Target, Lon protease from Bacteroidota (possibly a single domain): MKANLAMTGEITLRGKVLPVGGIKEKILAAKRAGIKELILCAANRKDIDEINPEYLQGLAFHYVEDIREVIDLALLNEKVSNPIF

Starting binder, a 123-residue nanobody: QVQLQESGGGLVQAGSSLRLACAATGSTLSDLNTGWYRQAPGKQRGMVAIIFLGDSIDYADSVKGRFTISRDNAKNTVYLQMNSLKPEDTATYYCHAFRLEPLPLFFLIQLYWGQGTQVTVSS

Folding the sequences together gives this model.
């Protein structure tokens, strides 16, 4: 089954990804929606590090500073099983 | 359902120009972040040029000054003008678009790719 790929962050008109608050609430919402992979701003890594690992179970995290990194991540994940589209 | 169709690839000599076109159906390109990626043999697909929704444009360093991306909204088509082509530009060129679908607390990422068009630059 394909993983649902989702992200949070403040995204600027030039594609920069900035940190946001409410990380714990966003994680819980992602899990309820069946999200398997969540992309966050690199500056939000510390917020993930502070959360009880029990709440993080079943979710993979990726950290970015720019939206172009998100596209690169999607291409890399497709490469493992089906690298074209 | 967004579909992207590339055209304009071919075999050319170094120093030549080509213009790639990507026609979109199923959505208006002005509602999407659109651009071009390329993949050379043995390499990962990489960004060439992007037009963001706010109309800002970015290029890979290797193509700045030689390539120009543009959009014709009336034809719902994005173009890549490639000048001063080098053998290093040889790759399959893919039209790309993406949308971040907003949800209450996060975005779902939707990616669209064309079939690709081959550009081969001989020395």
């Amino acid at each position: 089954m394909k993983a649902n790929l989702a992200m949070t962050g403040e995204i600027t008109l030039r594609g920069k990804v900035l940190p946001v608050g409410g990380i714990k609430e966003k994680i819980l919402a992602a899990k309820r929606a069946g999200i398997k992979e969540l992309i966050l701003c690199a500056a939000n890594r510390k917020d993930i590090d502070e959360i009880n690992p029990e709440y993080l179970q079943g979710l993979a995290f990726h950290y970015v500073e720019d939206i172009r990194e998100v596209i690169d991540l999607a291409l890399l994940n497709e490469k493992v099983s089906n690298p074209i589209f | 359902q967004v579909q992207l169709q590339e055209s304009g690839g071919g075999l050319v000599q170094a120093g030549s120009s080509l213009r790639l076109a990507c026609a979109a159906t199923g959505s208006t390109l002005s509602d999407l972040n659109t651009g071009w990626y390329r993949q050379a043999p043995g390499k990962q697909r990489g960004m060439v040029a992007i037009i963001f929704l706010g109309d800002s444009i970015d290029y890979a360093d290797s193509v700045k000054g030689r390539f120009t991306i543009s959009r014709d909204n009336a034809k719902n088509t994005v173009y890549l003008q490639m000048n001063s082509l080098k053998p290093e530009d040889t790759a399959t060129y893919y039209c790309h678009a993406f949308r971040l679908e907003p949800l209450p607390l996060f975005f779902l990422i939707q990616l669209y790719w064309g079939q690709g068009t081959q550009v081969t630059v001989s020395s």

The site combined target strands (L5, A6, M7, I11, G15), the L13/R14 loop, and two helical stretches around A29 and I71. The binder's CDR3 made backbone hydrogen bonds to target L5 and M7, CDR2 sat by the loop and R68, and framework side chains covered target I71 and L75. Numbering is sequential along each chain, with no antibody scheme applied.

All structures and effects below came from comparing computed models, and none was measured. Changes always refer to binder residues, and each mutant was built on the current lead, initially the starting binder.

## Mutant 1: G54D + L100V + F106N

In CDR2, G54 grazed target L13. In CDR3, L100 packed against target I11, and F106 against A6, A29, A30 and I35. The set was predicted to underperform the starting binder badly and was dropped. No reliable pose emerged. Putting polar asparagine on a nonpolar patch may have contributed, but the three changes could not be separated.

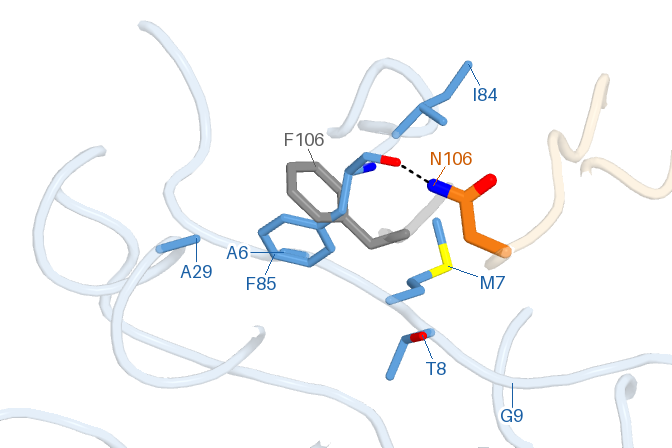
F106N is shown near target A6, M7 and A29, with the old side chain gray, the new one orange and target residues blue. In every panel, a dashed line is a polar contact in that particular model; the description keeps to bonds found in a majority of the models.

## Mutant 2: F52Y

F52, in CDR2, lay against target R14, G15 and I67. This variant was a drop, with weaker predicted binding. Y52 kept only I67, and binder D58 lost its salt bridge to target R68. Accommodating the hydroxyl may have shifted CDR2 in this background.

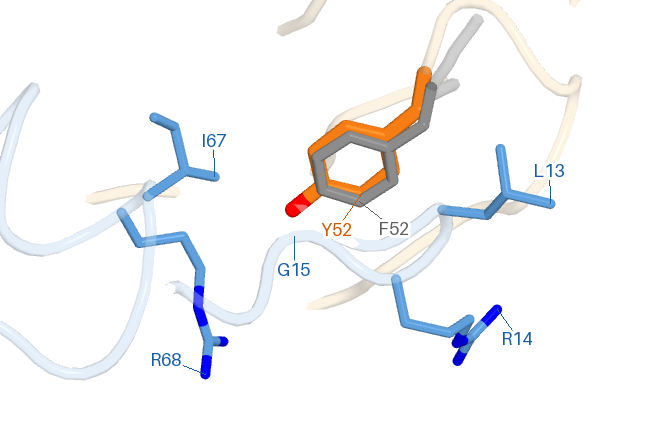
F52Y is shown with target R14, G15, I67 and R68.

## Mutant 3: H96W + L100Y

These CDR3 residues touched target I71 and I11, respectively. With both changed, the complex was expected to form less readily, so the lead stood. The larger rings kept those partners and new contacts appeared at target T8 and M1, but binder S56 lost its hydrogen bond to L13, L105 left K26, and I109 stopped packing on L5. The added bulk probably displaced the binder.

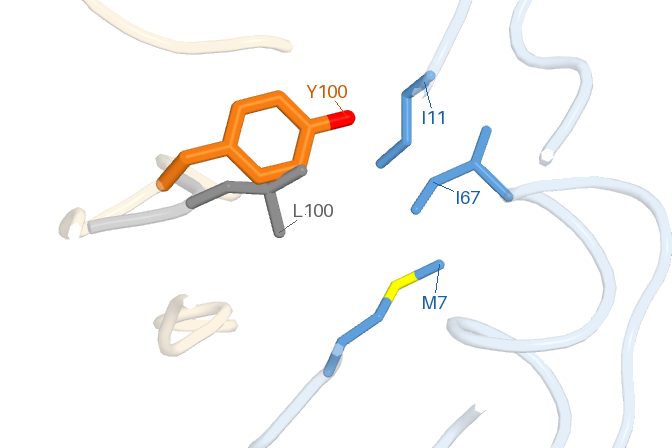
L100Y is shown with target M7, I11 and I67.

## Mutant 4: I109V

I109, in CDR3, made a backbone hydrogen bond to target L5 and packed against L5, M7 and V70. Against the current lead, the prediction came out better, and I109V was carried forward. Valine kept all those contacts, so they did not explain the gain. Plausibly it fit a tight spot more easily, being one carbon smaller while retaining the beta branching that suits strand pairing.

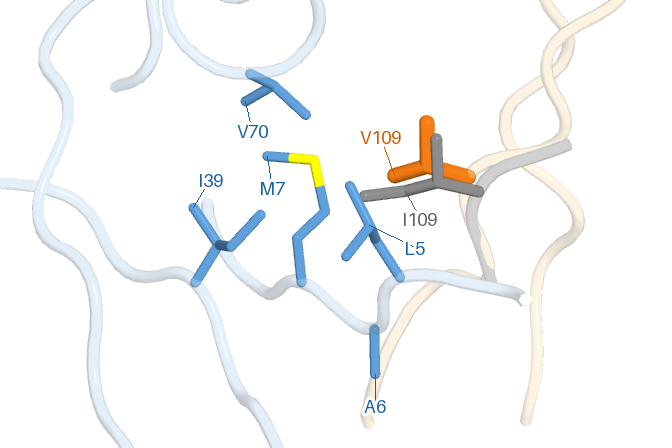
I109V is shown with target L5, A6, M7 and V70.

## Mutant 5: F98L + L108I

Within CDR3, F98 rested on target I67 and I71, while L108 by now only brushed L5, A6 and I35. The binder was predicted to bind better with this pair, and both joined the lead.

L98 kept both partners, and I108 remained peripheral, also brushing target A3. Binder Y37 gained a hydrogen bond to target D72, V109 picked up A6, and L100 traded I67 for M7. A smaller residue at 98 may have let the surfaces settle together, though neither change was tested alone.

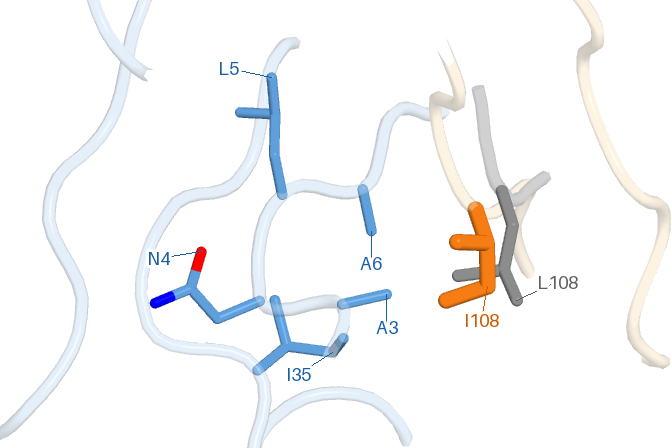
L108I is shown with target A3, L5, A6 and I35.

## Mutant 6: F106L + F107V + L111A

F106 covered the target's A6/A29/A30/I35 patch, F107 packed on M7 and paired with its backbone, and L111 touched I71, A74 and L75. This CDR3 set fell far short of the current lead in the prediction and was discarded.

L106 swapped target I35 for K26, V107 held M7, and A111 reached only A74. Binder M47 gained target R68, but the Y37 bond to D72 went, as did L100 on M7 and L105 on K26. Uncovering the helix at I71 and L75 was a plausible, unisolated cause.

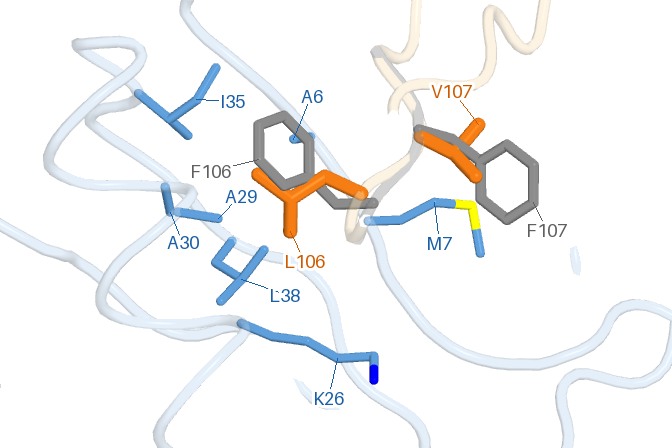
F106L and F107V are shown with target A6, M7, K26, A29, A30 and I35.

## Mutant 7: G54V

G54 had only a glancing contact with target L13. The valine variant was predicted to bind worse and was dropped. V54 did pack against L13, so more contact was not enough. This CDR2 position may need the backbone freedom of glycine.

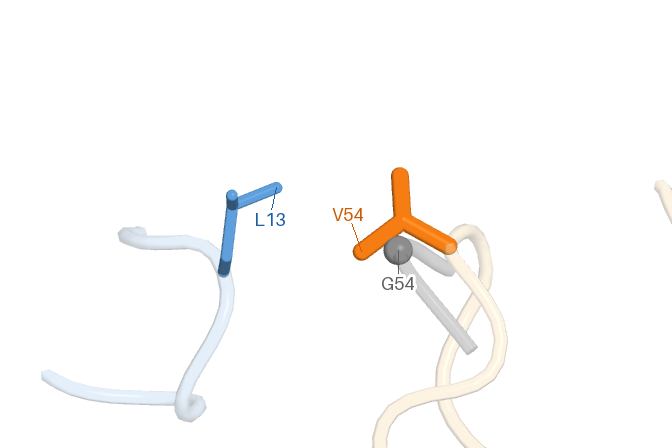
G54V is shown beside target L13.

## Mutant 8: G54Y

The same glycine beside target L13 became an aromatic residue. The complex was expected to form less readily, and G54 stayed. Tyrosine also packed against L13. Two very different side chains giving the same outcome suggested that losing glycine was itself the cost.

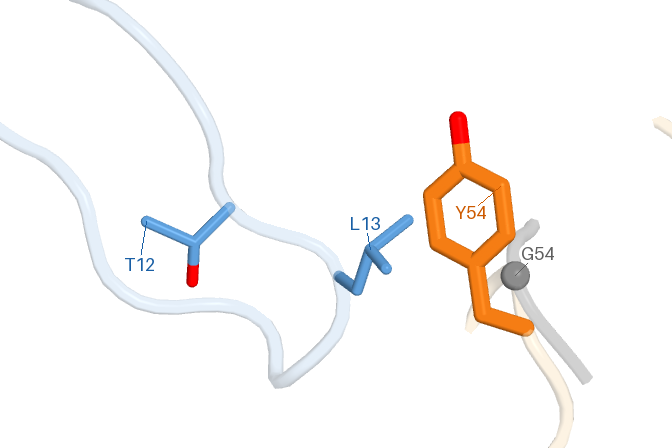
G54Y is shown with target T12 and L13.

## Mutant 9: F52D + S56R + F106P

F52 contacted target R14, G15 and I67, S56 now skimmed L13 and R14, and F106 sat on the patch around A29. Relative to the current lead, the computed result was far worse, and nothing was kept. The complex could not be modelled with confidence. Removing two rings, constraining CDR3 with proline and placing arginine near target R14 could all have contributed.

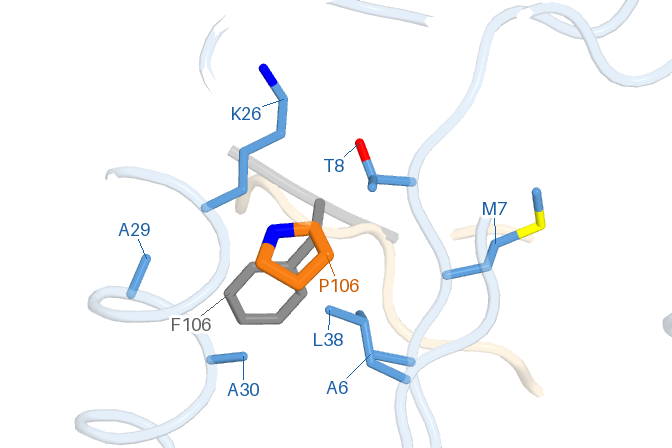
F106P is shown with target A6, K26, A29 and A30.

## Mutant 10: L105G + V109P

L105 lay along target E25, K26 and A29, while V109 bonded to the L5 backbone and touched L5, A6, M7 and V70. With these changes, predicted binding was weaker, so the lead stood.

G105 only grazed target T8 and K26. P109, having no backbone NH, lost the hydrogen bond and also left M7. Binder I108 gained target A6, but Y37 lost its bond to D72. Either change could explain the decline.

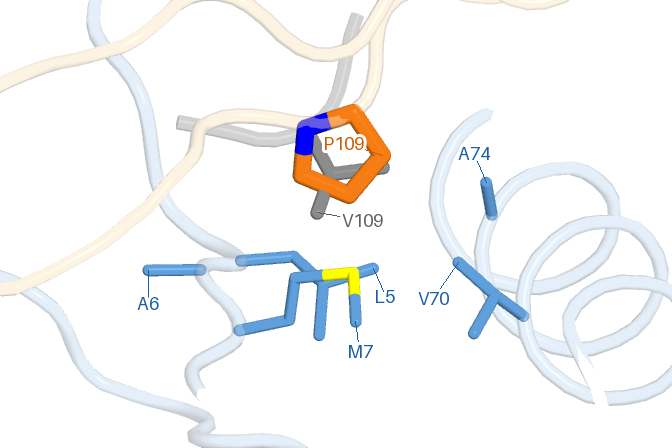
V109P is shown with target L5, A6, M7 and V70.

## Mutant 11: F107Y

F107 touched target M7 through both its ring and a backbone hydrogen bond. F107Y roughly matched the current lead in the prediction and was not adopted. Tyrosine kept both interactions and added target I11, which suggested room for a hydroxyl but little reward for extra packing.

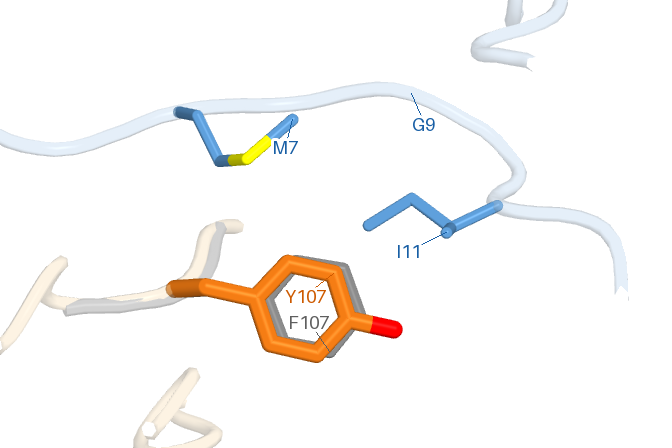
F107Y is shown with target M7, G9 and I11.

## Mutant 12: L100M

L100 packed against target M7 in the current lead. This variant was a clear drop, with much weaker predicted binding. M100 touched M7 and I11, but binder F107 stopped packing on M7. The longer, more flexible chain may have crowded its neighbor, although that small contact change hardly explained so large a loss.

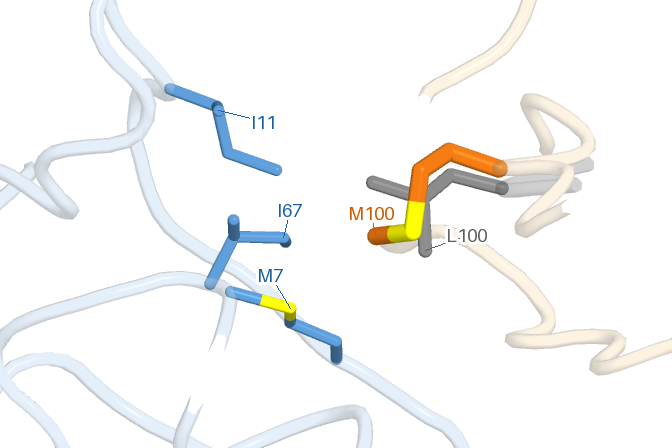
L100M is shown with target M7, I11 and I67.

## Mutant 13: L105F + F107L + I108D

L105 touched target E25, K26 and A29, F107 held M7, and I108 skimmed A3, L5, A6 and I35. The complex was expected to form less readily with this trio, which was set aside. F105 lost E25, L107 kept both M7 interactions, and D108 brushed only A3 and L5. A charge beside nonpolar residues, or an awkward ring at 105, could have been responsible.

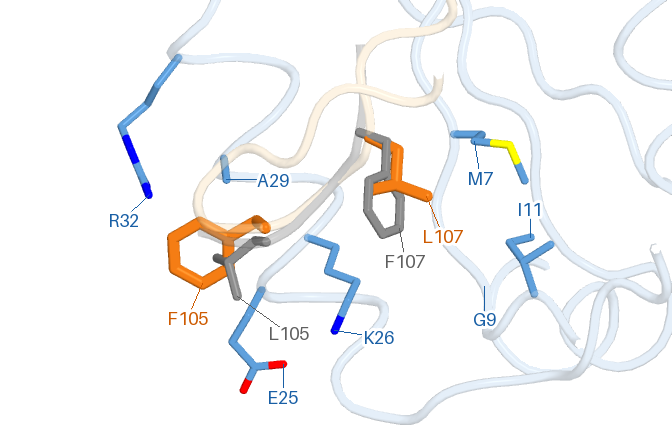
L105F and F107L are shown with target M7, E25, K26 and A29.

## Mutant 14: F106V + I108M

F106 spanned target A6, A29, A30 and I35, with I108 at the edge of that patch. Against the current lead, the prediction was about equivalent, and the lead was retained.

V106 packed only on target K26, M108 brushed A3, L5 and A6, and binder F107 lost its packing on M7. The contacts did not explain why this cost so little. Unless M108 compensated, the ring at 106 mattered less than its contacts implied.

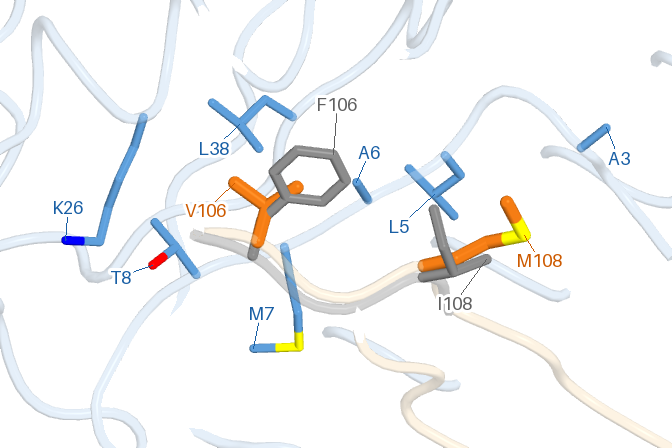
F106V and I108M are shown with target A3, L5, A6 and K26.

## Mutant 15: V109M

V109 paired with the backbone of target L5 and nestled among L5, A6, M7 and V70. With methionine there, the binder was predicted to bind far worse, and valine stayed.

M109 kept the hydrogen bond but lost A6. Binder Y37, H96 and L111 also lost their contacts with target D72, I71 and L75, respectively. The longer side chain probably propped the binder away from that helix, consistent with valine's earlier advantage over isoleucine.

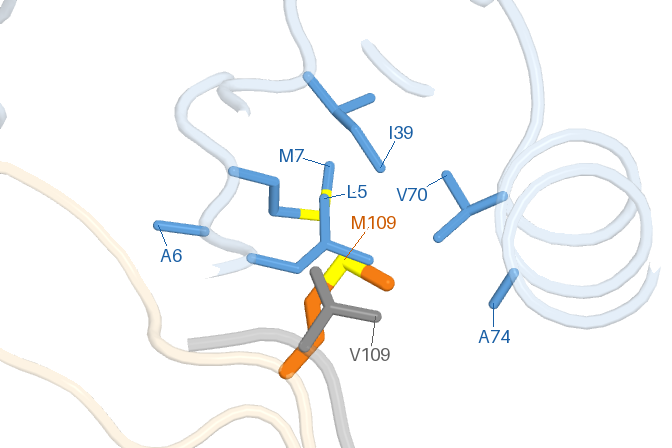
V109M is shown with target L5, A6, M7, V70 and A74.

## Mutant 16: F52Y + I57T + L103R

F52 rested on target R14, G15 and I67, while I57 in CDR2 and L103 in CDR3 had no lasting target contact. The set was predicted to outperform the current lead, and all three changes were carried forward.

Y52 kept all three partners this time, T57 and R103 stayed off the target, and binder F106 gained target A33. Since F52Y alone had hurt the starting binder, context evidently mattered. The two polar changes may have altered the loops' conformations, or the earlier CDR3 changes may have helped tyrosine fit.

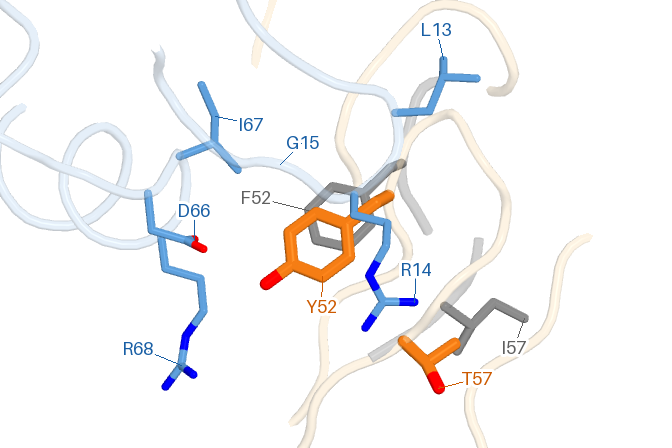
F52Y and I57T are shown with target R14, G15, I67 and R68.

## Mutant 17: D55G

D55, in CDR2, made no consistent contact with the target. The variant brought no real gain or loss in predicted binding and was not kept. G55 also stayed clear of the target, so the acidic side chain probably contributed little.

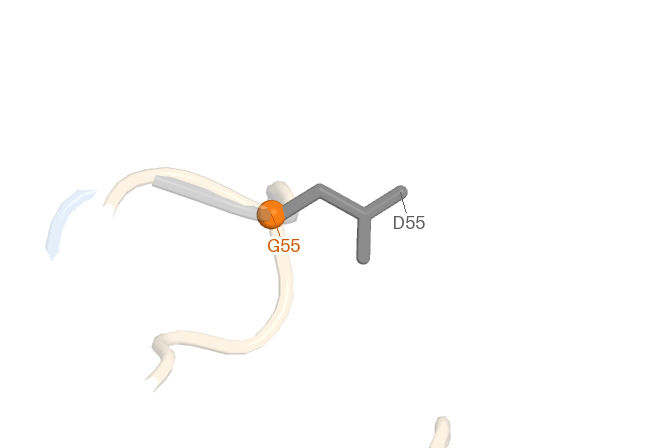
D55G is shown with no target residue near enough to draw.

## Mutant 18: T28S + F107S + Q110K

T28 in CDR1 and Q110 in CDR3 had no stable target partners, while F107 packed on and hydrogen bonded to target M7. The complex was expected to form about as readily, so the lead was unchanged.

S28 stayed off the target and K110 reached target M1. S107 lost the packing but kept the backbone bond. Together with F107Y, this suggested that the backbone mattered more than the side chain at 107, though K110 could have offset a loss.

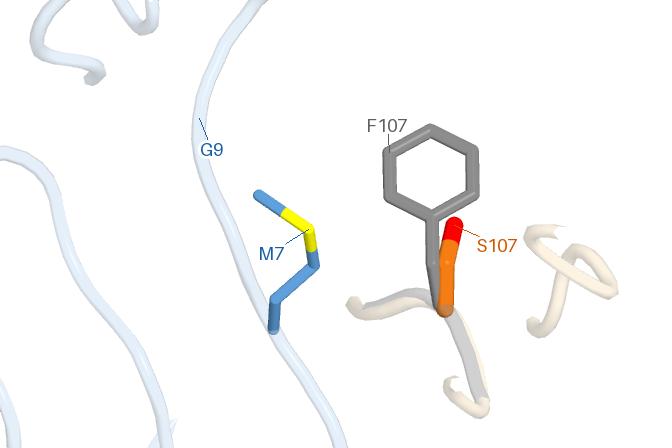
F107S is shown with target M7 and G9.

## The resulting design

The best design was mutant 16, carrying F52Y + I57T + F98L + L103R + L108I + I109V. Its modelled interface was confident, and it was predicted to bind far better than the starting binder.

Final sequence: QVQLQESGGGLVQAGSSLRLACAATGSTLSDLNTGWYRQAPGKQRGMVAIIYLGDSTDYADSVKGRFTISRDNAKNTVYLQMNSLKPEDTATYYCHALRLEPRPLFFIVQLYWGQGTQVTVSS

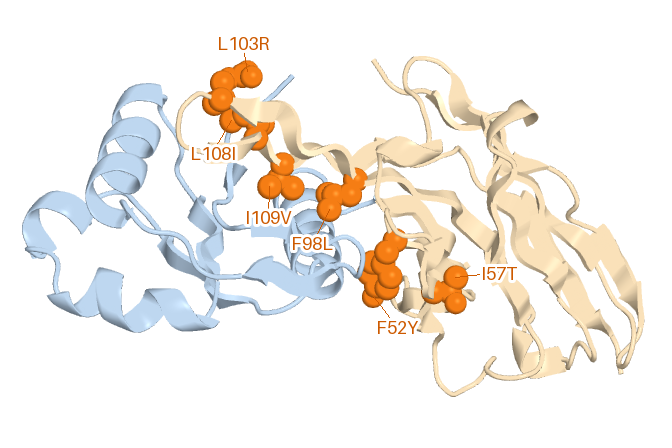
The whole final complex is shown with the target pale blue, the binder pale orange and the changed side chains as orange spheres.

## What this target wants

The predictions favored a CDR3 whose backbone paired with target M7 and L5 through binder positions 107 and 109. Position 109 did best with compact, branched valine, whereas 107 appeared permissive. Leucine was preferred at 100, against target M7 and I11. L105 and F106 covered the helix around target A29, although valine at 106 was tolerated alongside M108.

On the other helix, the favored design placed nonpolar L98 and L111 against the target's I67 to L75 face, supported by H96 and W113. Binder Y37 hydrogen bonded to target D72, and D58 formed a salt bridge with R68. These contacts were often disturbed in poorer mutants, though none of these residues was changed alone. In CDR2, the models favored glycine at 54, bonded to the backbone of target L13, and an aromatic at 52, with the choice of ring depending on context.

The clearest things to avoid were methionine at 100 or 109 and bulk at 54. Proline at 109, aspartate at 52 or 108, asparagine or proline at 106, and alanine at 111 were suspect, but appeared only in combinations. Overall, the predictions favored snug side chains that preserved the backbone pairing over larger ones that merely added contact.